# Shaping a nanobody against a malyl-CoA lyase

The target is L-malyl-CoA/beta-methylmalyl-CoA lyase from unclassified Alphaproteobacteria, or possibly one domain of it: MSFFNVKQTKTRLNRSELAVPGSSPDFFEKAAKSNTDVIFLDLEDSVAPDDKEKARTNIIKALNEINFGNKVISVRINGLDTHYMYRDVVDILEQGGERLDLIMIPKVGTDKDVYAVDMLVTQIEDKIKKKKK

The starting binder is a 120-residue nanobody: QVQLQESGGGLVQAGGSLRLSCAASGSTPTPDFMDWDRQAPGKQRELVATINTKGQSLYADSVKGRFTISRDNAKNTVYLQMNSLKPEDTAVYYCNAWVKDSNGKITDYWGQGTQVTVSS

Modelled complex:
Amino acid sequence: MSFFNVKQTKTRLNRSELAVPGSSPDFFEKAAKSNTDVIFLDLEDSVAPDDKEKARTNIIKALNEINFGNKVISVRINGLDTHYMYRDVVDILEQGGERLDLIMIPKVGTDKDVYAVDMLVTQIEDKIKKKKK
Amino acid sequence: QVQLQESGGGLVQAGGSLRLSCAASGSTPTPDFMDWDRQAPGKQRELVATINTKGQSLYADSVKGRFTISRDNAKNTVYLQMNSLKPEDTAVYYCNAWVKDSNGKITDYWGQGTQVTVSS
């Protein structure tokens, strides 16, 4: 069981939201200073395939270095049908998971897709706990 | 001193389109970001879209796919093309410019707003 919330992207909260492409890092600090309640850092639809790995690095840096205050910070990972997904989950959580509130899975067909990501998250969180002394 | 003047607002039927413009005047550097915000009656002002000097843009989720922000850096002018308008888009739309100095300090400037009303 994961401590992070894992959601499908089709669900929306009654809160103001701002999506920021991971490939456009100069917007991360501006988003942090905006009056929005929720920031989505995107690795998926707004990021070109050749930029997806750089975008992951940009997001990890932002999670560690930018003060997002009380905002809800979500990362939208690439889909389970891509080779980017497992690295999106592993690297983001291991290197930036302390600040992150949510992982968003793009348009998925079944609850098994959510379960698969949740199991990965759980294993990573368990590993992190074993390293703490 | 920067002054911002919005134009292009008005009354339009649902499904229609409007194009907003905002021109910055005065002696100022090119803004690092130019925004459109909106405030509906009884609601807090919210960011609609922002654009940087490279032409990269962000949108509020409620307008993504329907609105397009663009800018002309030479004219210090920002535009908002609003398509497929809904009654929920009814609001006063404000232009906002952000200028970052060499120390990283950000100063922002606001226009007076232009009313957009979308009838059903």
């Amino acid at each position: 069981m994961s401590f992070f919330n894992v959601k499908q992207t089709k669900t929306r909260l009654n809160r103001s939201e701002l999506a920021v492409p991971g490939s456009s890092p100069d917007f991360f600090e501006k988003a942090a200073k905006s009056n929005t309640d929720v920031i989505f850092l995107d690795l998926e639809d707004s990021v070109a395939p050749d930029d997806k790995e750089k975008a992951r690095t940009n997001i990890i840096k932002a999670l560690n270095e930018i003060n997002f205050g009380n905002k809800v910070i979500s990362v939208r990972i690439n889909g389970l049908d891509t080779h980017y997904m497992y690295r999106d989950v592993v690297d983001i959580l291991e290197q930036g998971g302390e600040r992150l509130d949510l992982i968003m899975i793009p348009k998925v067909g079944t609850d098994k897709d959510v379960y698969a990501v949740d199991m990965l998250v759980t294993q990573i969180e368990d590993k992190i706990k074993k390293k703490k002394k | 001193q920067v002054q911002l003047q919005e134009s292009g607002g008005g009354l339009v039927q649902a499904g229609g389109s409007l194009r907003l413009s905002c021109a910055a005047s005065g002696s100022t550097p090119t803004p690092d970001f130019m925004d459109w915000d909106r405030q509906a009656p009884g609601k807090q002002r919210e960011l609609v879209a922002t654009i940087n000097t490279k032409g990269q843009s962000l949108y509020a989720d409620s307008v993504k796919g329907r609105f397009t922000i663009s800018r002309d850096n030479a004219k210090n002018t920002v535009y908002l093309q609003m398509n497929s308008l809904k009654p929920e888009d009814t609001a006063v739309y404000y232009c906002n410019a952000w200028v970052k100095d060499s120390n990283g300090k950000i100063t922002d400037y606001w226009g007076q707003g232009t009313q957009v009303t979308v009838s059903s």

The site on the target takes in a strand from Glu17 to Pro21, a helical patch with Asp26, Phe27, Glu29, Lys30 and Lys33, and nearby loop residues. Leu18, Val20 and Phe27 offer hydrophobic surface among the charges. Numbering is sequential along each chain and follows no antibody scheme.

All structures and binding effects here are computed rather than measured, and they could be mistaken. Each trial makes a mutation in the incumbent, the best design so far.

## Around the target's Lys30 and Phe27

How does binding shift, if at all, on mutating the binder's aspartate 35 to threonine? It is predicted to shift upward, and this variant becomes the incumbent. Asp35, in CDR1, forms a salt bridge with the target's Lys30, whereas Thr35 hydrogen-bonds to that lysine and rests against it. The binder's Asn96 also gains a hydrogen bond to Lys30, and its Trp98 meets the target's Glu29. A compact, neutral residue may fit here better than a charge partner.

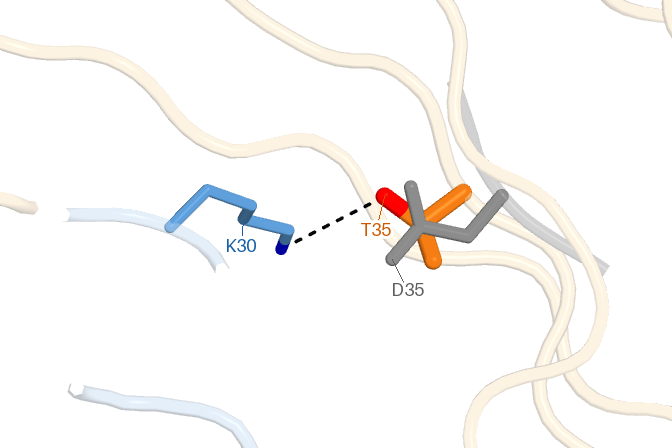
Aspartate 35 to threonine, with the old side chain in gray, the new one in orange and the target's Lys30 in blue. Here and below, any dashes link polar atoms that lie close in one sampled model; the description keeps to bonds found in a majority of the models.

Does binding drop on changing threonine 50 to glycine? Yes, it drops in the prediction, so Thr50 stays. This CDR2 residue lies against the target's Phe27, which glycine hardly reaches. Contacts also rearrange elsewhere, including loss of the binder's Lys100 salt bridge to the target's Glu29, but the missing cover over Phe27 is a plausible cause.

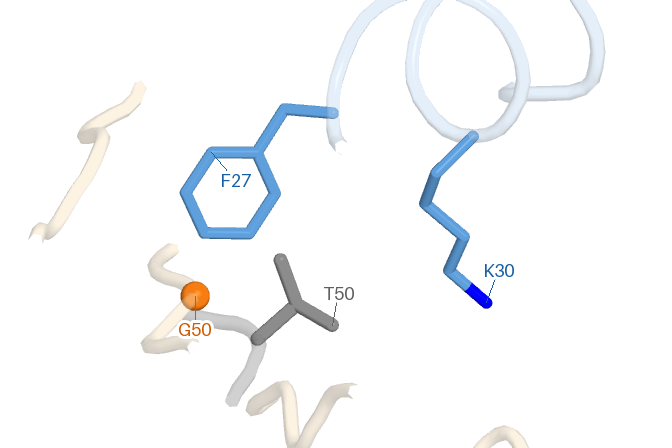
Threonine 50 to glycine, beside the target's Phe27 and Lys30.

Which way does threonine 35 to glycine move affinity? Neither way: predicted affinity is about the same, and the incumbent stands. Glycine gives up the hydrogen bond and packing with the target's Lys30 and finds no lasting contact of its own. The earlier gain may therefore owe more to removing aspartate than to anything threonine adds.

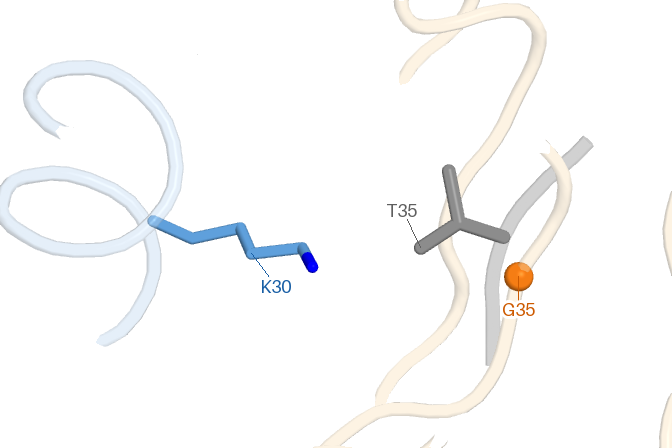
Threonine 35 to glycine, with the target's Lys30.

Might glutamine 56 to asparagine be expected to weaken binding? No, modelled binding is similar, and Gln56 remains. Either amide sits against the target's Phe27, and with the shorter one the binder's Asn52 touches that ring too. This CDR2 position seems able to spare a methylene group.

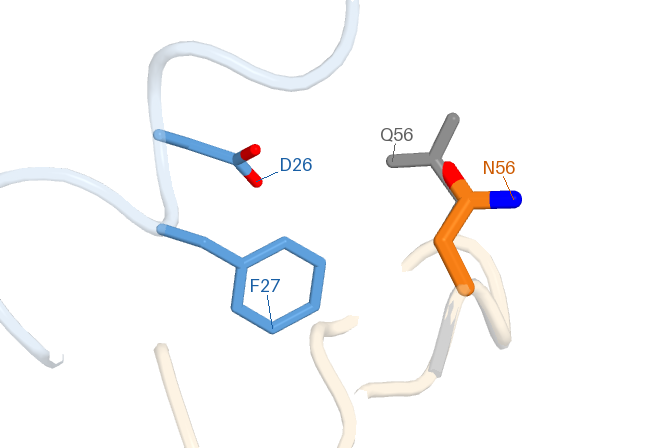
Glutamine 56 to asparagine, near the target's Asp26 and Phe27.

Is threonine 35 to asparagine worth pursuing? No, it is predicted to bind worse. Asn35 only grazes the target's Lys30, and the binder loses both the Asn96 hydrogen bond to that lysine and the Trp98 contact with the target's Glu29. Asparagine and aspartate share a shape and both trail threonine, while glycine keeps pace, suggesting that fit matters more here than charge.

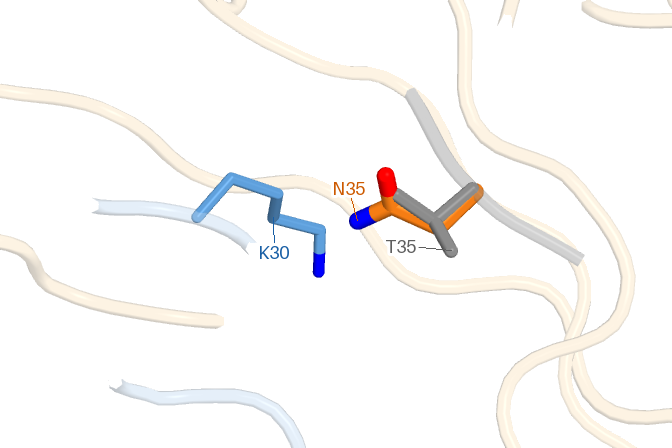
Threonine 35 to asparagine, next to the target's Lys30.

What happens to binding with threonine 50 to valine? It shows no real shift in the prediction, and Thr50 is kept. Valine, similar in shape but without the hydroxyl, still covers the target's Phe27 and also reaches its Lys30. Among other changes, the binder's Thr35 lets go of Lys30 and its Asp61 gains a backbone hydrogen bond with the target's Glu17. Set beside glycine, this suggests that position 50 needs some bulk more than it needs polarity.

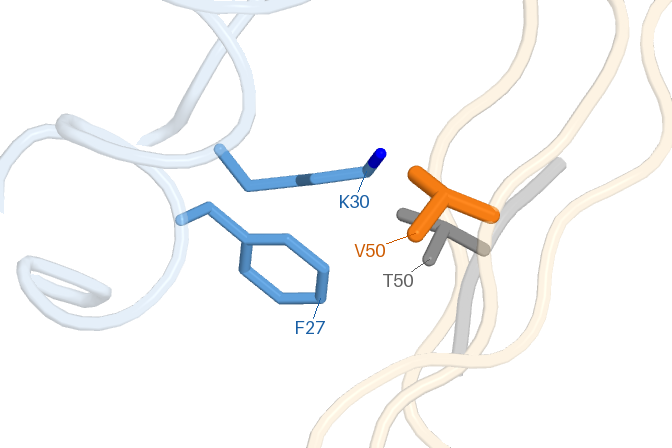
Threonine 50 to valine, with the target's Phe27 and Lys30.

## CDR3 and CDR1 along the helical patch

Does binding fall with lysine 100 to serine? Yes, it is computed to fall, and the incumbent keeps its lysine. Lys100, in CDR3, forms a salt bridge with the target's Glu29, while the short, neutral serine holds no steady contact. Losing that charge pair is a reasonable explanation, and new contacts from the binder's Asn52 and Asp61 apparently do not compensate.

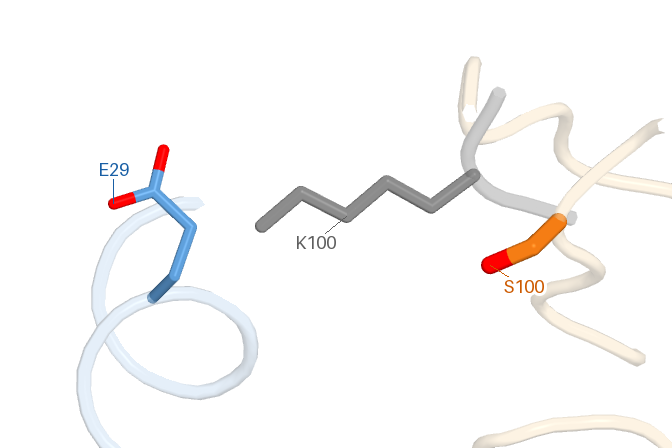
Lysine 100 to serine, with the target's Glu29.

In which direction does phenylalanine 33 to leucine send affinity? Upward: affinity is predicted to rise, and Leu33 joins Thr35 in the incumbent. The binder's Phe33 touches the target's Asp26, Phe27 and Lys30, and leucine keeps Phe27 and Lys30. The binder's Leu47 now reaches Lys30 and its Asn52 reaches Phe27, so the smaller hydrophobe may let its neighbours settle in. The salt bridge from the binder's Lys100 disappears, so that pair is evidently not essential in every setting.

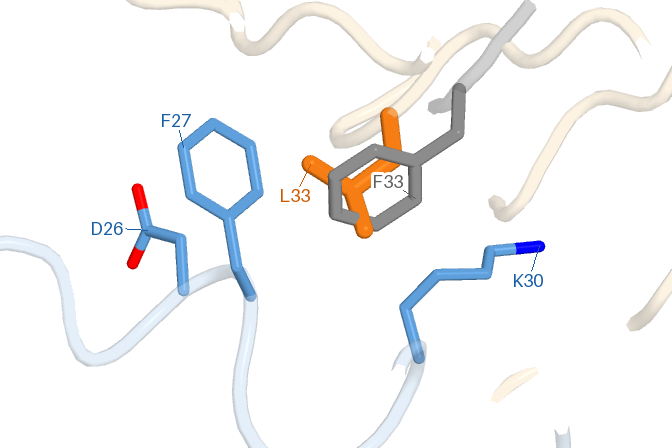
Phenylalanine 33 to leucine, among the target's Asp26, Phe27 and Lys30.

## From the target's Leu18 across to Lys30

Should tyrosine 59 to aspartate be expected to bind more poorly? No, predicted binding is similar, and Tyr59 stays. Both side chains merely brush the target's Leu18, which probably explains why swapping an aromatic ring for a charge matters so little.

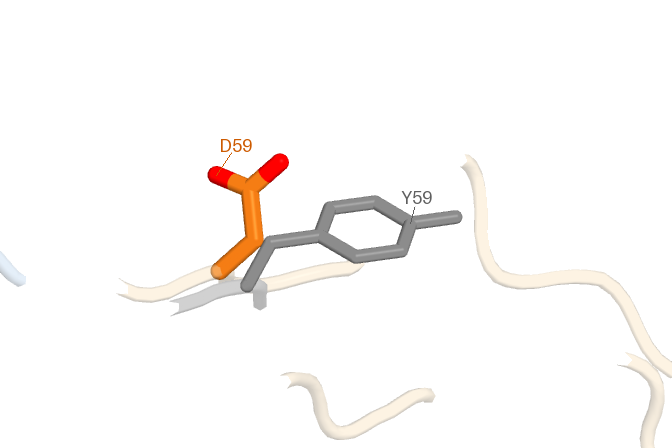
Tyrosine 59 to aspartate, with no target residue close enough to be drawn.

Is there anything to gain from isoleucine 106 to valine? Not for binding, which is modelled as about unchanged, so the mutation is left behind. In the incumbent, Ile106 of CDR3 has only a glancing contact with the target's Glu29, and valine has no consistent one. There seems to be little here to lose.

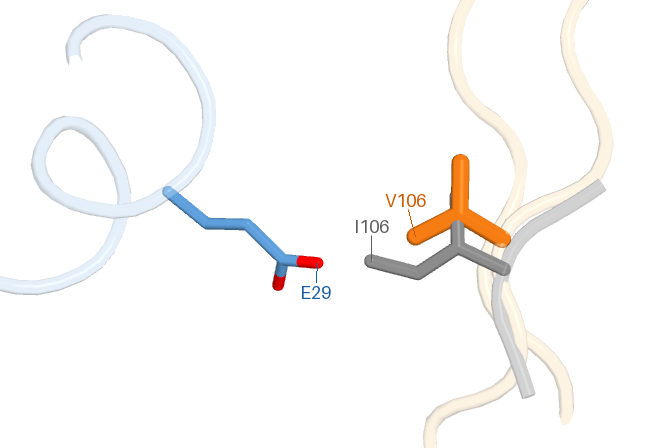
Isoleucine 106 to valine, near the target's Glu29.

How does binding respond to leucine 33 to alanine? It is predicted to shift sharply downward, and Leu33 is retained. Leucine lies against the target's Phe27 and Lys30, but with alanine the binder cannot be placed reliably, so there are no new contacts to read. A methyl group is probably too little for a space that phenylalanine can fill and leucine fills better.

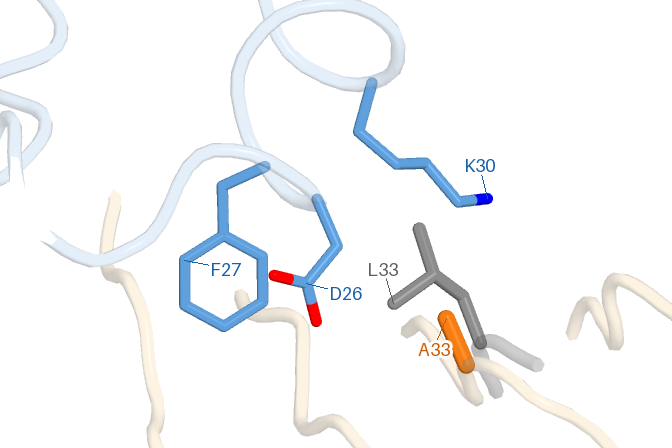
Leucine 33 to alanine, with the target's Asp26, Phe27 and Lys30.

## CDR2 over Phe27 and the strand

Does isoleucine 51 to histidine cost any binding? No, predicted binding holds steady, and the incumbent is unchanged. Although it sits between Thr50 and Asn52, which both engage the target, position 51 only skims the target's Phe27 with either side chain.

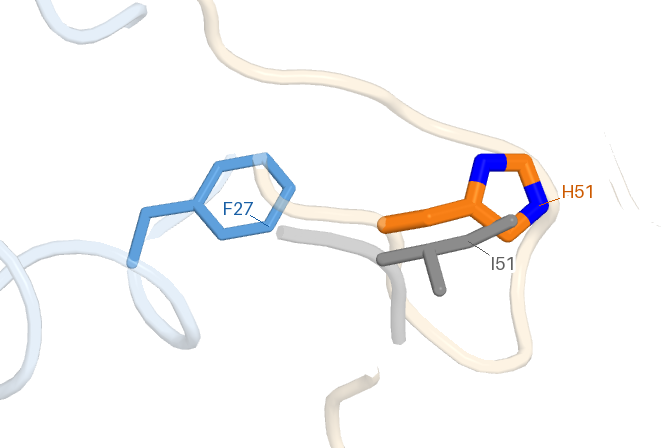
Isoleucine 51 to histidine, with the target's Phe27.

Where does asparagine 52 to histidine take affinity? Far downward, according to the prediction, so Asn52 stays. Asparagine hydrogen-bonds to the target's Asp26 and leans on its Phe27. With histidine the binder adopts a different pose, in which His52 scarcely meets the target's Pro21 and Ser24. The ring may be too bulky to reproduce the small amide's geometry.

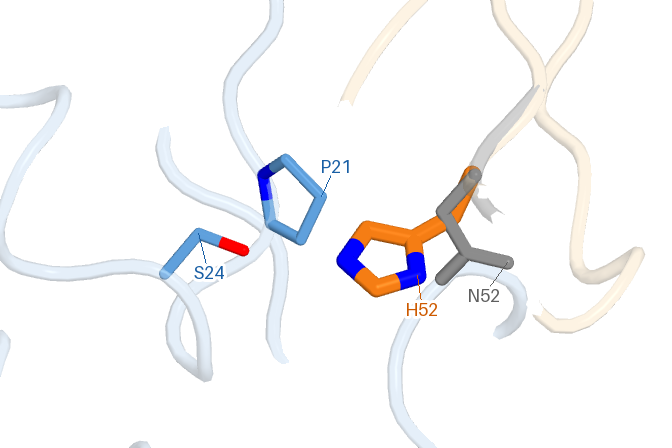
Asparagine 52 to histidine, with the old binder laid onto the new pose near the target's Pro21 and Ser24.

Might glutamine 56 to proline bind more poorly? Yes, much poorer binding is expected, and the variant is dropped. Gln56 rests on the target's Phe27, whereas the proline variant has no trustworthy modelled placement. Since asparagine is tolerated here, the trouble may lie in the backbone: proline restricts its angles and removes an amide hydrogen, which could distort CDR2.

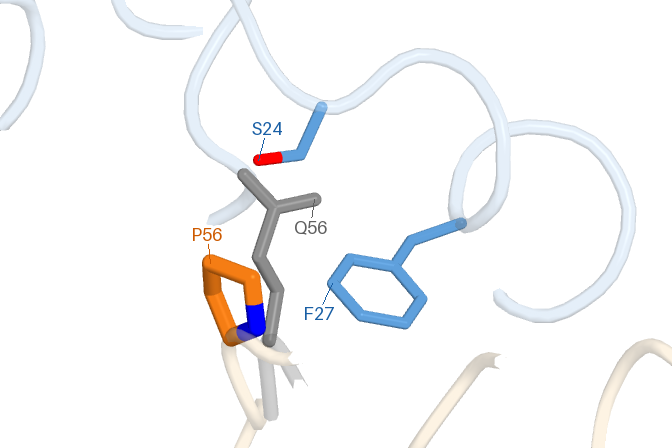
Glutamine 56 to proline, with the variant laid onto the earlier pose by the target's Ser24 and Phe27.

Is serine 57 to methionine worth taking forward? Not for binding, which is computed to be much the same. Serine has only marginal contact with the target's Phe27, and the longer methionine does no more. Extra hydrophobic surface presumably helps only if it meets the target.

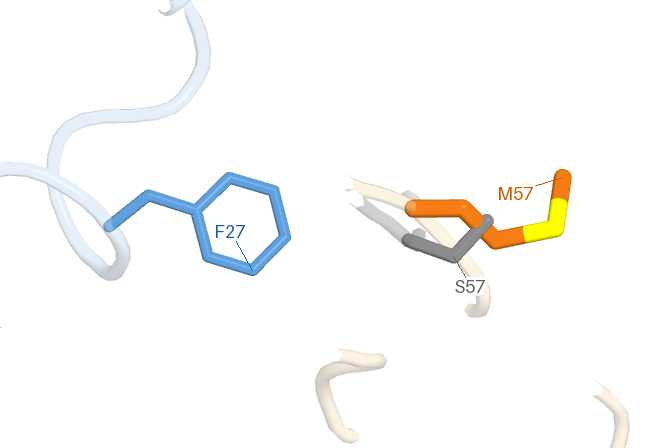
Serine 57 to methionine, near the target's Phe27.

Does leucine 58 to isoleucine shift binding at all? It shifts upward in the prediction, and Ile58 enters the incumbent. Both isomers nestle against the target's Leu18, Val20 and Phe27, bridging strand and helix, so the contacts alone do not explain the gain. Branching closer to the backbone may give a snugger fit.

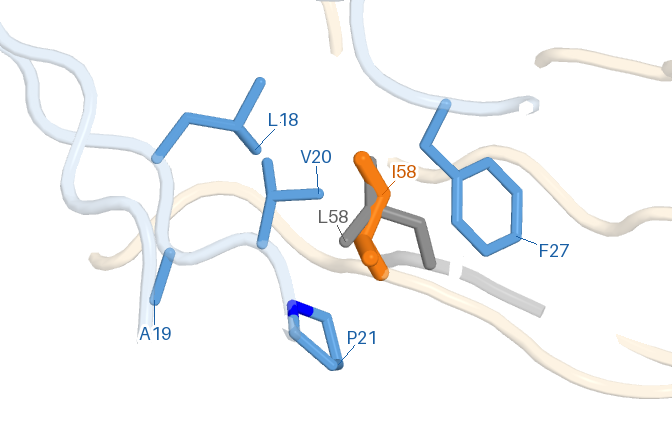
Leucine 58 to isoleucine, with the target's Leu18, Ala19, Val20, Pro21 and Phe27.

## The charged residues of the helical patch

Does binding drop with tryptophan 98 to glutamate? No, it is predicted to hold steady, and Trp98 remains. The tryptophan, in CDR3, spreads across the target's Glu29, Lys30 and Lys33. Glutamate still touches Lys30 and forms salt bridges with both lysines, while the binder's Asn52 loses its packing against the target's Asp26. Charge pairing appears roughly to repay the lost aromatic surface.

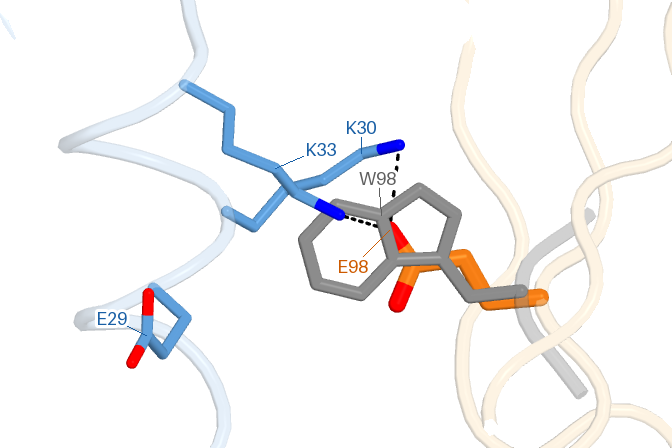
Tryptophan 98 to glutamate, with the target's Glu29, Lys30 and Lys33.

Which way does affinity go with asparagine 52 to lysine? Steeply downward in the prediction, so the incumbent stands. Asn52 hydrogen-bonds to the target's Asp26 and fits against both Asp26 and Phe27. Lysine could in principle pair with that aspartate, yet the variant yields no dependable pose. As with histidine, a larger side chain may simply not fit.

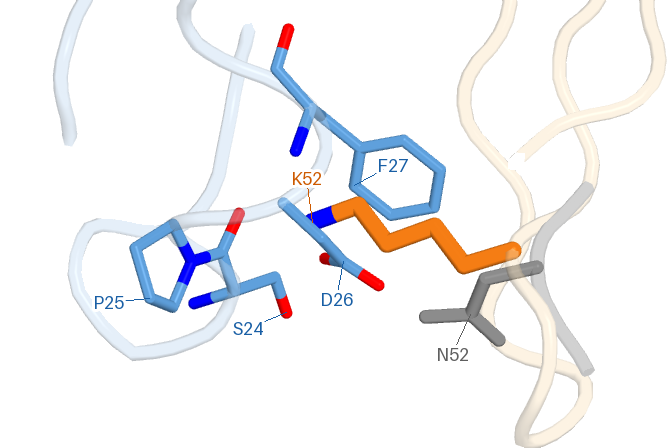
Asparagine 52 to lysine, with the variant laid onto the earlier pose beside the target's Ser24, Pro25, Asp26 and Phe27.

## The whole interface

The best design overall is: QVQLQESGGGLVQAGGSLRLSCAASGSTPTPDLMTWDRQAPGKQRELVATINTKGQSIYADSVKGRFTISRDNAKNTVYLQMNSLKPEDTAVYYCNAWVKDSNGKITDYWGQGTQVTVSS

It carries aspartate 35 to threonine, phenylalanine 33 to leucine and leucine 58 to isoleucine. It is predicted to bind far better than the starting nanobody, and its interface is modelled with confidence.

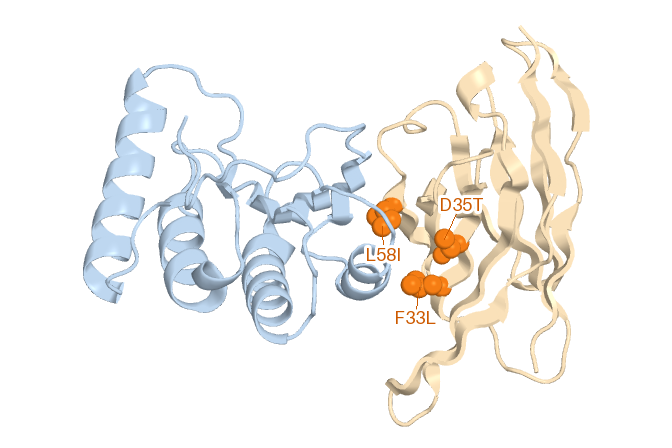
The final complex, with the target in pale blue, the binder in pale orange and the side chains that differ from the start as orange spheres.

The predictions favor a binder that fits closely around the target's Phe27 and Lys30 and extends onto its Leu18 and Val20. On the binder, that means medium-sized hydrophobes at positions 33 and 58, with leucine and isoleucine respectively the best tried, and a compact branched residue, threonine or valine, at 50. Position 52 prefers asparagine, which hydrogen-bonds to the target's Asp26. Position 35 does well with threonine or glycine, 56 with either amide, and 98 with tryptophan or glutamate. Lysine is the safer choice at 100, although its salt bridge is absent from the final model.

The predictions argue against trimming binder position 33 to alanine or 50 to glycine, placing aspartate or asparagine at 35, enlarging 52, or putting proline at 56. The mutations tried at 51, 57, 59 and 106, which hardly reach the target, make little predicted difference.